Editing a nanobody against a DUF2218 domain-containing protein

The target is a DUF2218 domain-containing protein from Alphaproteobacteria.

Target sequence: MTKTIATVPTEHGWKYVQQLCKHWSHKLEVDLGDQKGTVKFDNAIAVMTCDEAGLTVTIEAESEDLLERFKGVVSSHLDRFAFREAPLPFDWKPA

Starting nanobody, numbered sequentially along the chain: QVQLVESGGGLVQPGGRLRLSCAASGFTFSLYLMQWYRQSPGTERELVAAISADGGDTDYGDSVKGRFTISRDNAKTTVYLEMNSLKPEDTATYYCSALGVLDYYWGRGTQVTVSS

In silico complex, binder last:
Amino acid sequence: MTKTIATVPTEHGWKYVQQLCKHWSHKLEVDLGDQKGTVKFDNAIAVMTCDEAGLTVTIEAESEDLLERFKGVVSSHLDRFAFREAPLPFDWKPA
Amino acid sequence: QVQLVESGGGLVQPGGRLRLSCAASGFTFSLYLMQWYRQSPGTERELVAAISADGGDTDYGDSVKGRFTISRDNAKTTVYLEMNSLKPEDTATYYCSALGVLDYYWGRGTQVTVSS
Repeated sequence: MTKTIATVPTEHGWKYVQQLCKHWSHKLEVDLGDQKGTVKFDNAIAVMTCDEAGLTVTIEAESEDLLERFKGVVSSHLDRFAFREAPLPFDWKPA
Repeated sequence: QVQLVESGGGLVQPGGRLRLSCAASGFTFSLYLMQWYRQSPGTERELVAAISADGGDTDYGDSVKGRFTISRDNAKTTVYLEMNSLKPEDTATYYCSALGVLDYYWGRGTQVTVSS
């Protein structure tokens, strides 16, 4: 398992997380809590949390190749809901 | 092979109306959020409207809210954009887009021109 993290400074992160989690809930296991969304893919888990720093995304995947793939999946989907401020400035770091 | 084919564009007078269609194939349409974007020369693409996979939620760009209506027919695998009270500022190429669980697609676009 490999992990990465990014924090995006946005005031609208909770709105995007809710929209994206609702979109994914039709096919994926999604747990939506207070300022937090957890999404389970077959080979990865994404956790999206919102606080005063903005939107923080953590991805854990079964391999480095899958981690790179899911960085792209999560960022591209969030950008679609964040259309007024996209592209969001993801700065992925090892976690 | 995934295809998104837009149609229904054309030349229309200010105050007029048009209905755009986007016929989709090559994927399970009912699992995809559908969007309309538009682009004028020298500008970036902007969201016009979005509709959830089940059709239960819609969203609109600020400049078109109240004038445009997005809808979908999952049995016909088609998304529509009803455009009313058209203005010269609505002149653009309109693109259909599909957002899935892991993937997304773009259509080739249809031209809408609003001119007196």

All structures and outcomes here come from computer predictions, not laboratory measurements.

The first design changes the binder's leucine 33 to tyrosine, leucine 99 to phenylalanine and glycine 100 to aspartate. Leu33 rests on the target's Phe81, Leu99 on its His77, Arg80 and Phe81, and the Gly100 backbone hydrogen-bonds to its His23 and His77. The design scores far below the starting sequence, which remains the parent. No reliable binding pose emerges. Every edit adds bulk, so crowding is a plausible cause.

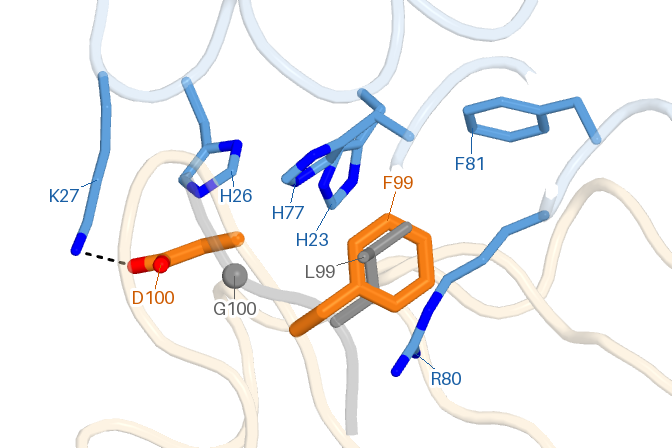
Leucine 99 to phenylalanine and glycine 100 to aspartate near the target's His23, His77, Arg80 and Phe81, with old side chains gray, new ones orange and target residues blue. Throughout, dashed lines are the polar contacts of just the one model drawn; the text goes by what most predictions agree on, which may be fewer bonds.

Next come aspartate 57 to glutamate, leucine 99 to valine and tyrosine 104 to leucine. Asp57 forms a salt bridge with the target's Lys22, while Leu99 and Tyr104 both lie against its Arg80. Computed binding goes up, and all three edits enter the parent sequence. Glu57 keeps the bridge. Val99 gives up the target's Phe81 but gains a backbone hydrogen bond to His23, and Leu104 reaches His77 as well as Arg80. The binder's Trp106 also settles on Arg80. Smaller side chains may let the CDR3 loop sit closer.

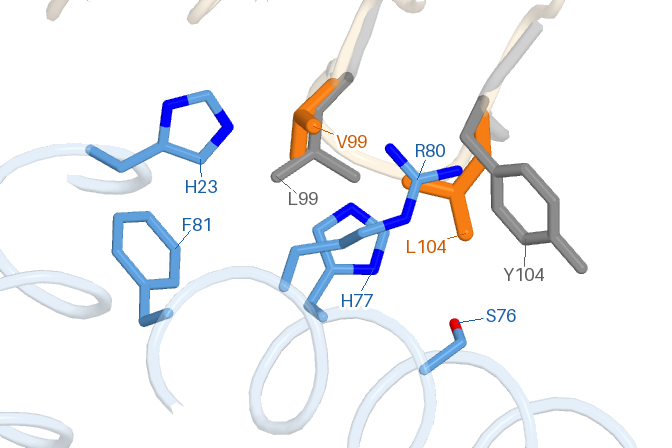
Leucine 99 to valine and tyrosine 104 to leucine beside the target's His23, His77 and Arg80.

The following design combines tyrosine 32 to histidine, aspartate 54 to glutamate and leucine 104 to tyrosine. Of the old residues, only Leu104 makes steady contact, with the target's His77 and Arg80. The edits are predicted to impair binding greatly and are dropped. Glu54 gains a salt bridge to the target's Lys22, but Tyr104 loses His77 and the binder's Trp106 leaves Arg80. Poorer CDR3 packing may outweigh the new charge pair.

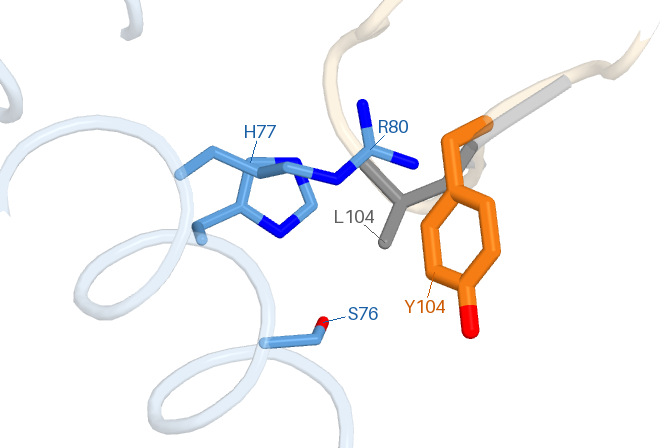
Leucine 104 to tyrosine by the target's Ser76, His77 and Arg80.

Another design makes leucine 31 to isoleucine, glycine 100 to asparagine and leucine 104 to glutamine. Leu31 grazes the target's His23, His26 and Lys27, Gly100 bonds to its His23 and His77, and Leu104 covers its His77 and Arg80. This scores far below the parent sequence, which stands. The pose is uncertain, but Asn100 might crowd the histidines, and polar Gln104 may replace leucine's packing poorly.

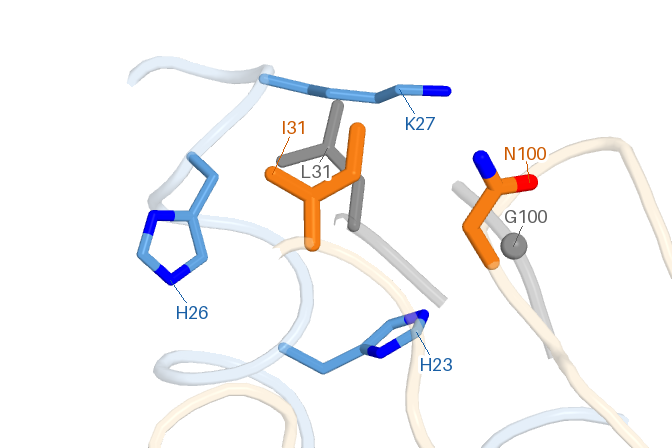
Glycine 100 to asparagine and leucine 31 to isoleucine near the target's His23, His26 and Lys27.

Now the edits are serine 97 to aspartate, leucine 102 to tyrosine and leucine 104 to serine. Ser97 hydrogen-bonds to the target's Arg80, Leu102 sits on its Phe41 and Val73, and Leu104 on its His77 and Arg80. The complex is predicted to be strongly destabilized, so the parent sequence is kept. No dependable pose appears. Replacing both leucines with hydroxyl-bearing residues of different sizes probably spoils the hydrophobic fit.

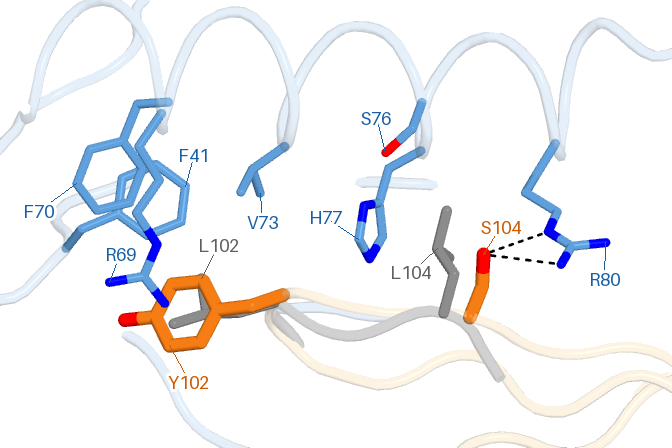
Leucine 102 to tyrosine and leucine 104 to serine near the target's Phe41, Val73, His77 and Arg80.

The next design carries tyrosine 32 to phenylalanine, glycine 55 to aspartate and valine 99 to leucine. Tyr32 and Gly55 have no lasting contacts, while Val99 bonds to the target's His23 and touches its His77 and Arg80. Computed binding falls sharply, and the edits are discarded. Asp55 pairs with the target's Lys22, but the binder's Glu57 loses that same partner. Leu99 regains the target's Phe81 without the His23 bond, and Leu104 slips off His77, suggesting that the longer side chain displaces the loop.

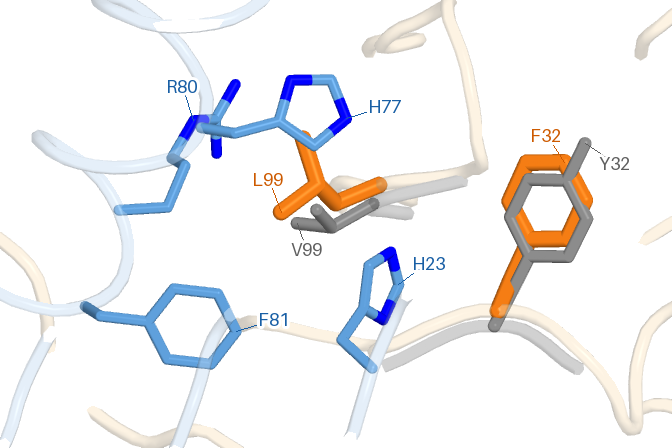
Valine 99 to leucine and tyrosine 32 to phenylalanine near the target's His23, His77, Arg80 and Phe81.

Within CDR3, a design tries valine 99 to histidine, glycine 100 to serine and leucine 102 to alanine. The backbones of Val99 and Gly100 bond to the target's His23, and Leu102 lies on its Phe41 and Val73. It scores far below the parent sequence and is set aside. The prediction cannot place it reliably. Alanine is probably too short for the hydrophobic patch, though the other edits may contribute.

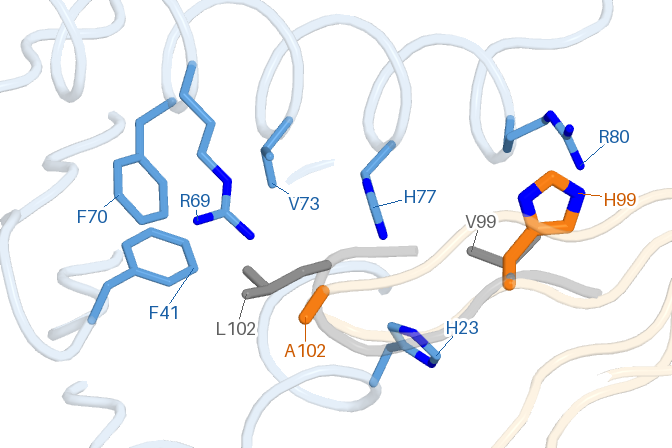
Leucine 102 to alanine and valine 99 to histidine, overlaid on the parent's pose by the target's His23, Phe41, Val73 and His77.

Then come leucine 31 to isoleucine, aspartate 54 to tyrosine and leucine 104 to isoleucine. Leu31 only brushes the target around His26, Asp54 has no steady partner, and Leu104 rests on the target's His77 and Arg80. The edits are predicted to improve binding, and this becomes the parent sequence. Ile31 packs against the target's His26 and Lys27, Tyr54 joins it on His26, and Ile104 adds Ser76. Broader packing likely explains the gain, though no edit can be credited alone.

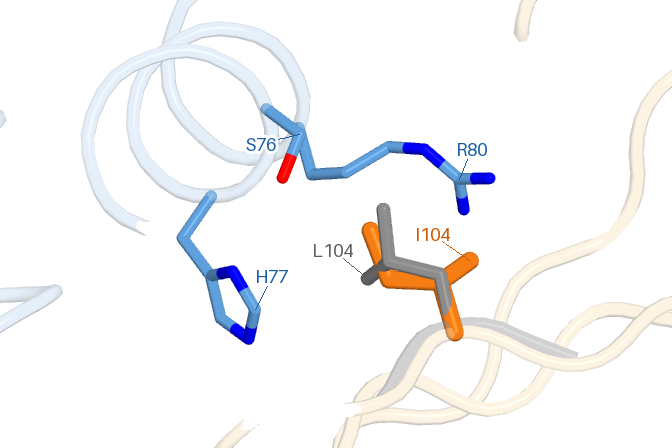
Leucine 104 to isoleucine against the target's Ser76, His77 and Arg80.

The next edits are aspartate 59 to asparagine, serine 97 to phenylalanine and isoleucine 104 to valine. Asp59 touches the target's Phe83 and pairs with its Arg84, Ser97 bonds to its Arg80, and Ile104 spans its Ser76, His77 and Arg80. Computed binding drops steeply, leaving the parent sequence in place. There is no trustworthy pose to inspect, but neutral Asn59 cannot form a salt bridge, and Phe97 has no hydroxyl to offer the arginine.

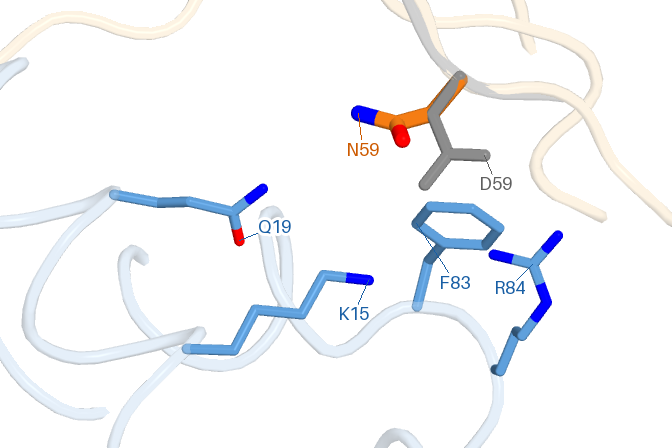
Aspartate 59 to asparagine, overlaid on the parent's pose near the target's Phe83 and Arg84.

A further design makes valine 99 to leucine, aspartate 103 to glycine and isoleucine 104 to phenylalanine. Val99 bonds to the target's His23, Asp103 skims its His77, and Ile104 covers its Ser76, His77 and Arg80. The result scores far below the parent sequence and is dropped. Phe104 keeps those partners, but Leu99 again lacks the His23 bond. The binder's Tyr54, Val101 and Trp106 lose packing on the target's His26, Trp24 and Arg80, respectively, so the extra bulk may shift the whole binder.

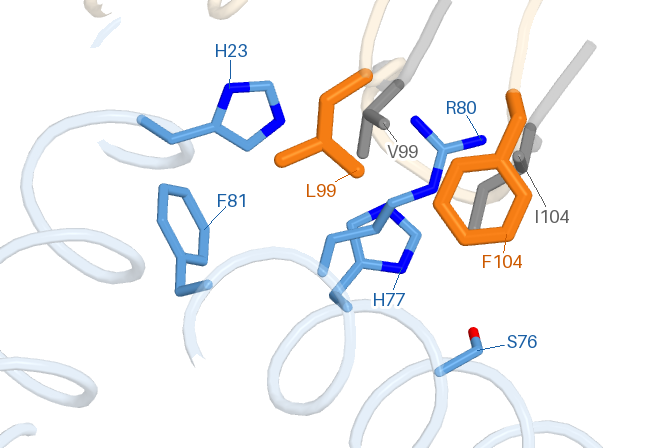
Valine 99 to leucine and isoleucine 104 to phenylalanine beside the target's His23, Ser76, His77, Arg80 and Phe81.

Next are tyrosine 54 to threonine, aspartate 59 to asparagine and serine 97 to aspartate. The old residues meet the target at His26, at Phe83 and Arg84, and at Arg80, respectively. These edits are predicted to destabilize the complex greatly and are not kept. None of the new residues holds a steady contact, and the binder's Tyr60 loses its backbone bond to the target's Arg84. Even Asp97 fails to pair with the target's Arg80, suggesting that opposite charge needs suitable geometry too.

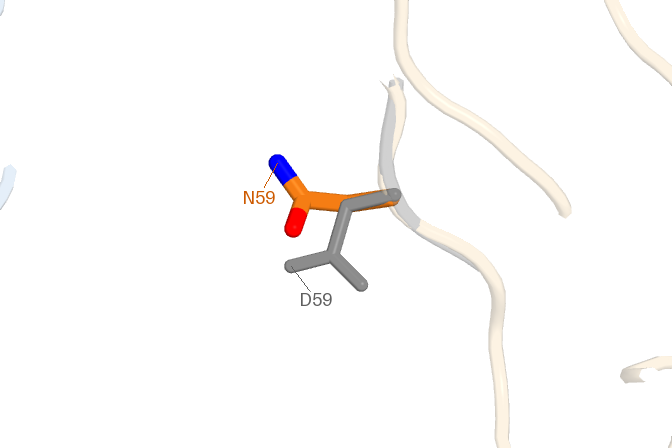
Aspartate 59 to asparagine, with the parent overlaid on the new pose and no target residue near enough to draw.

Another design combines serine 97 to threonine, leucine 102 to isoleucine and aspartate 103 to tyrosine. Ser97 bonds to the target's Arg80, Leu102 contacts its Phe41 and Val73, and Asp103 grazes its His77. Computed binding goes far down, so the parent sequence stays. Each new residue keeps its predecessor's partners, and the contacts do not explain the drop.

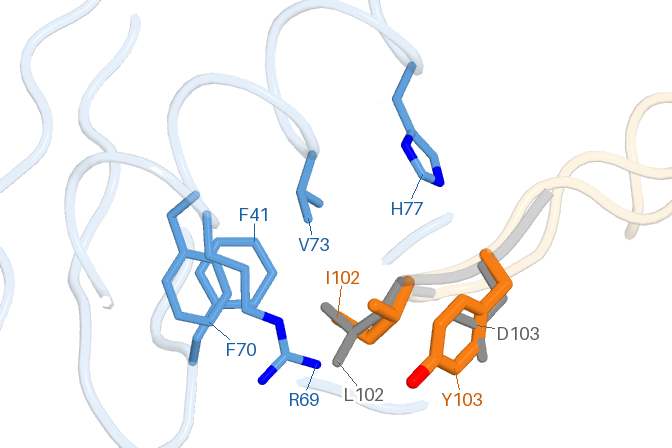
Leucine 102 to isoleucine and aspartate 103 to tyrosine near the target's Phe41, Val73 and His77.

The following edits are leucine 33 to isoleucine, tyrosine 54 to asparagine and aspartate 103 to threonine. Leu33 lies on the target's Phe81, Tyr54 on its His26, and Asp103 at the edge of its His77. The design scores well below the parent sequence, a large loss, and is discarded. Ile33 and Thr103 keep similar contacts, but Asn54 loses the target's His26. The binder's Val101 and Ile104 also leave the target's Trp24 and Ser76, hinting at a looser fit overall.

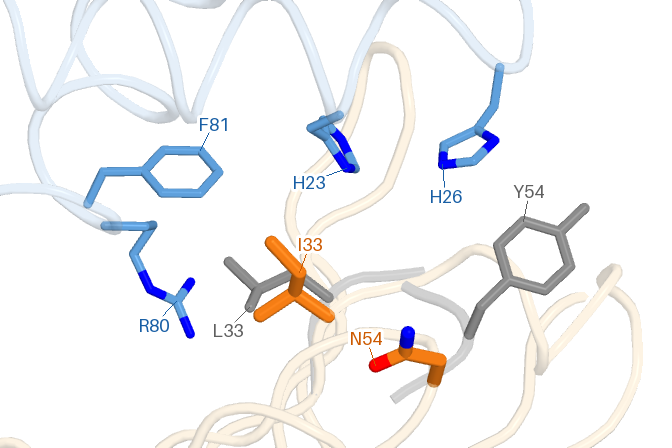
Leucine 33 to isoleucine and tyrosine 54 to asparagine near the target's His26 and Phe81.

Now tyrosine 54 to phenylalanine accompanies valine 99 to proline and glycine 100 to serine. Tyr54 touches the target's His26, Val99 and Gly100 bond to its His23, and Gly100 also to its His77. Predicted binding is severely impaired, and the parent sequence is retained. Ser100 preserves the backbone bonds, but Pro99, which has no amide hydrogen, loses its bond and barely reaches the target. Phe54 loses the target's His26, so tyrosine's hydroxyl may matter, unless the altered loop is responsible.

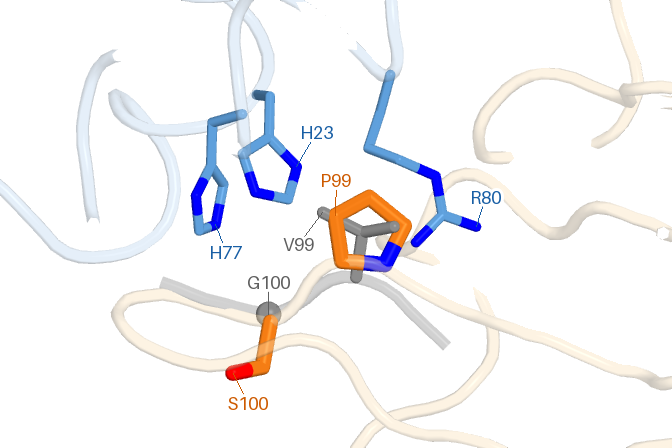
Valine 99 to proline and glycine 100 to serine by the target's His23, His77 and Arg80.

The next design has alanine 53 to histidine, tyrosine 54 to leucine and valine 101 to leucine. Ala53 brushes the target's His26 and Tyr54 packs against it. Val101 bonds through its backbone to the target's Trp24 and His77 and nestles among Trp24, Lys27 and Leu28. This scores far below the parent sequence and is dropped. His53 gains a hydrogen bond to the target's His26, but Leu54 and Ile31 lose that residue. Leu101 loses the target's Leu28, and Val99 its bond to His23, so the larger residues may disturb their neighbours.

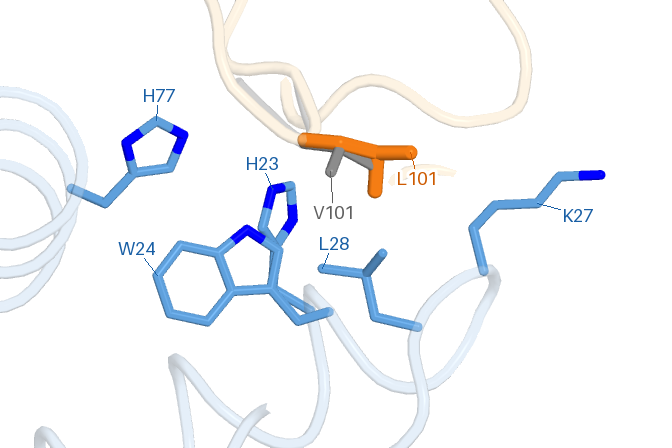
Valine 101 to leucine among the target's Trp24, Lys27, Leu28 and His77.

Another design makes isoleucine 31 to leucine, tyrosine 54 to aspartate and isoleucine 104 to tyrosine. Ile31 and Tyr54 share the target's His26, and Ile104 covers its Ser76, His77 and Arg80. Computed binding goes down sharply, and the edits are not adopted. With these starting residues restored, neither 31 nor 54 touches the target's His26, and Tyr104 keeps only Arg80, which the binder's Tyr37 and Trp106 abandon. A new salt bridge from Asp59 to the target's Lys15 apparently cannot offset the lost packing.

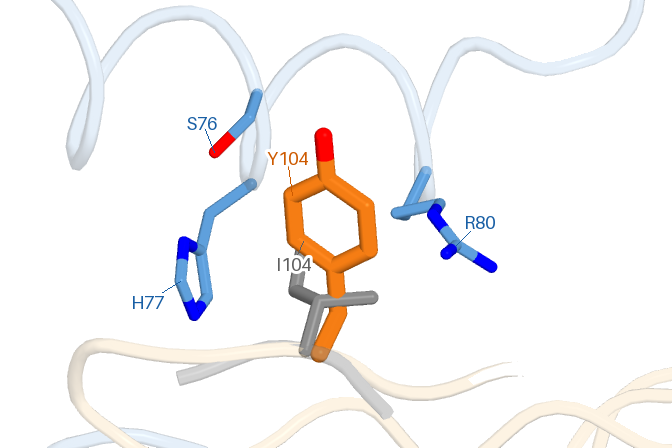
Isoleucine 104 to tyrosine beside the target's Ser76, His77 and Arg80.

The best design carries Ile31, Tyr54, Glu57, Val99 and Ile104. It scores far above the starting nanobody, with a confidently predicted interface.

Final sequence: QVQLVESGGGLVQPGGRLRLSCAASGFTFSIYLMQWYRQSPGTERELVAAISAYGGETDYGDSVKGRFTISRDNAKTTVYLEMNSLKPEDTATYYCSAVGVLDIYWGRGTQVTVSS

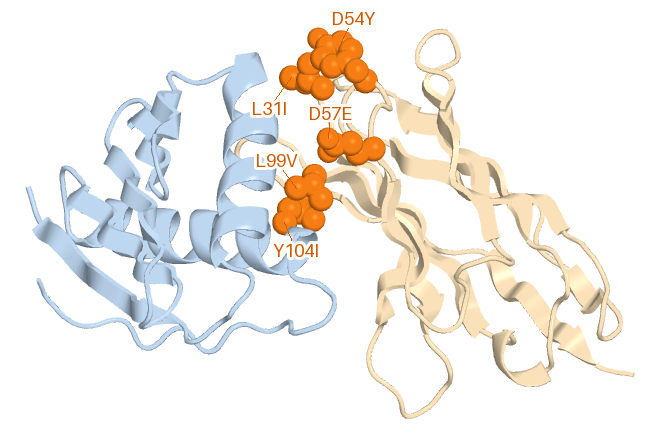
The final complex, with the target pale blue, the binder pale orange and the changed side chains as orange spheres.

The predictions favor a compact CDR3 whose backbone at Val99, Gly100 and Val101 hydrogen-bonds to the target's His23, Trp24 and His77. They favor aliphatic side chains around it: valine at 101 against the target's Trp24, Lys27 and Leu28, leucine at 102 on Phe41 and Val73, and isoleucine at 104 across Ser76, His77 and Arg80. The target's Arg80 also takes hydrogen bonds from the binder's Gln35 and Ser97 and packing from Tyr37 and Trp106.

Farther out, the favored binder covers the target's His26 with Ile31 and Tyr54, and its Phe81 and Phe83 with Leu33 and Leu47. Acidic side chains at 57, 59 and 62 meet the target's Lys22 and Arg84. The predictions argue against enlarging 99 to 101, placing aromatic or polar residues at 104, replacing Tyr54, neutralizing Asp59 or trading packing for an extra salt bridge. Because the edits always come in groups, these preferences are inferences about each position.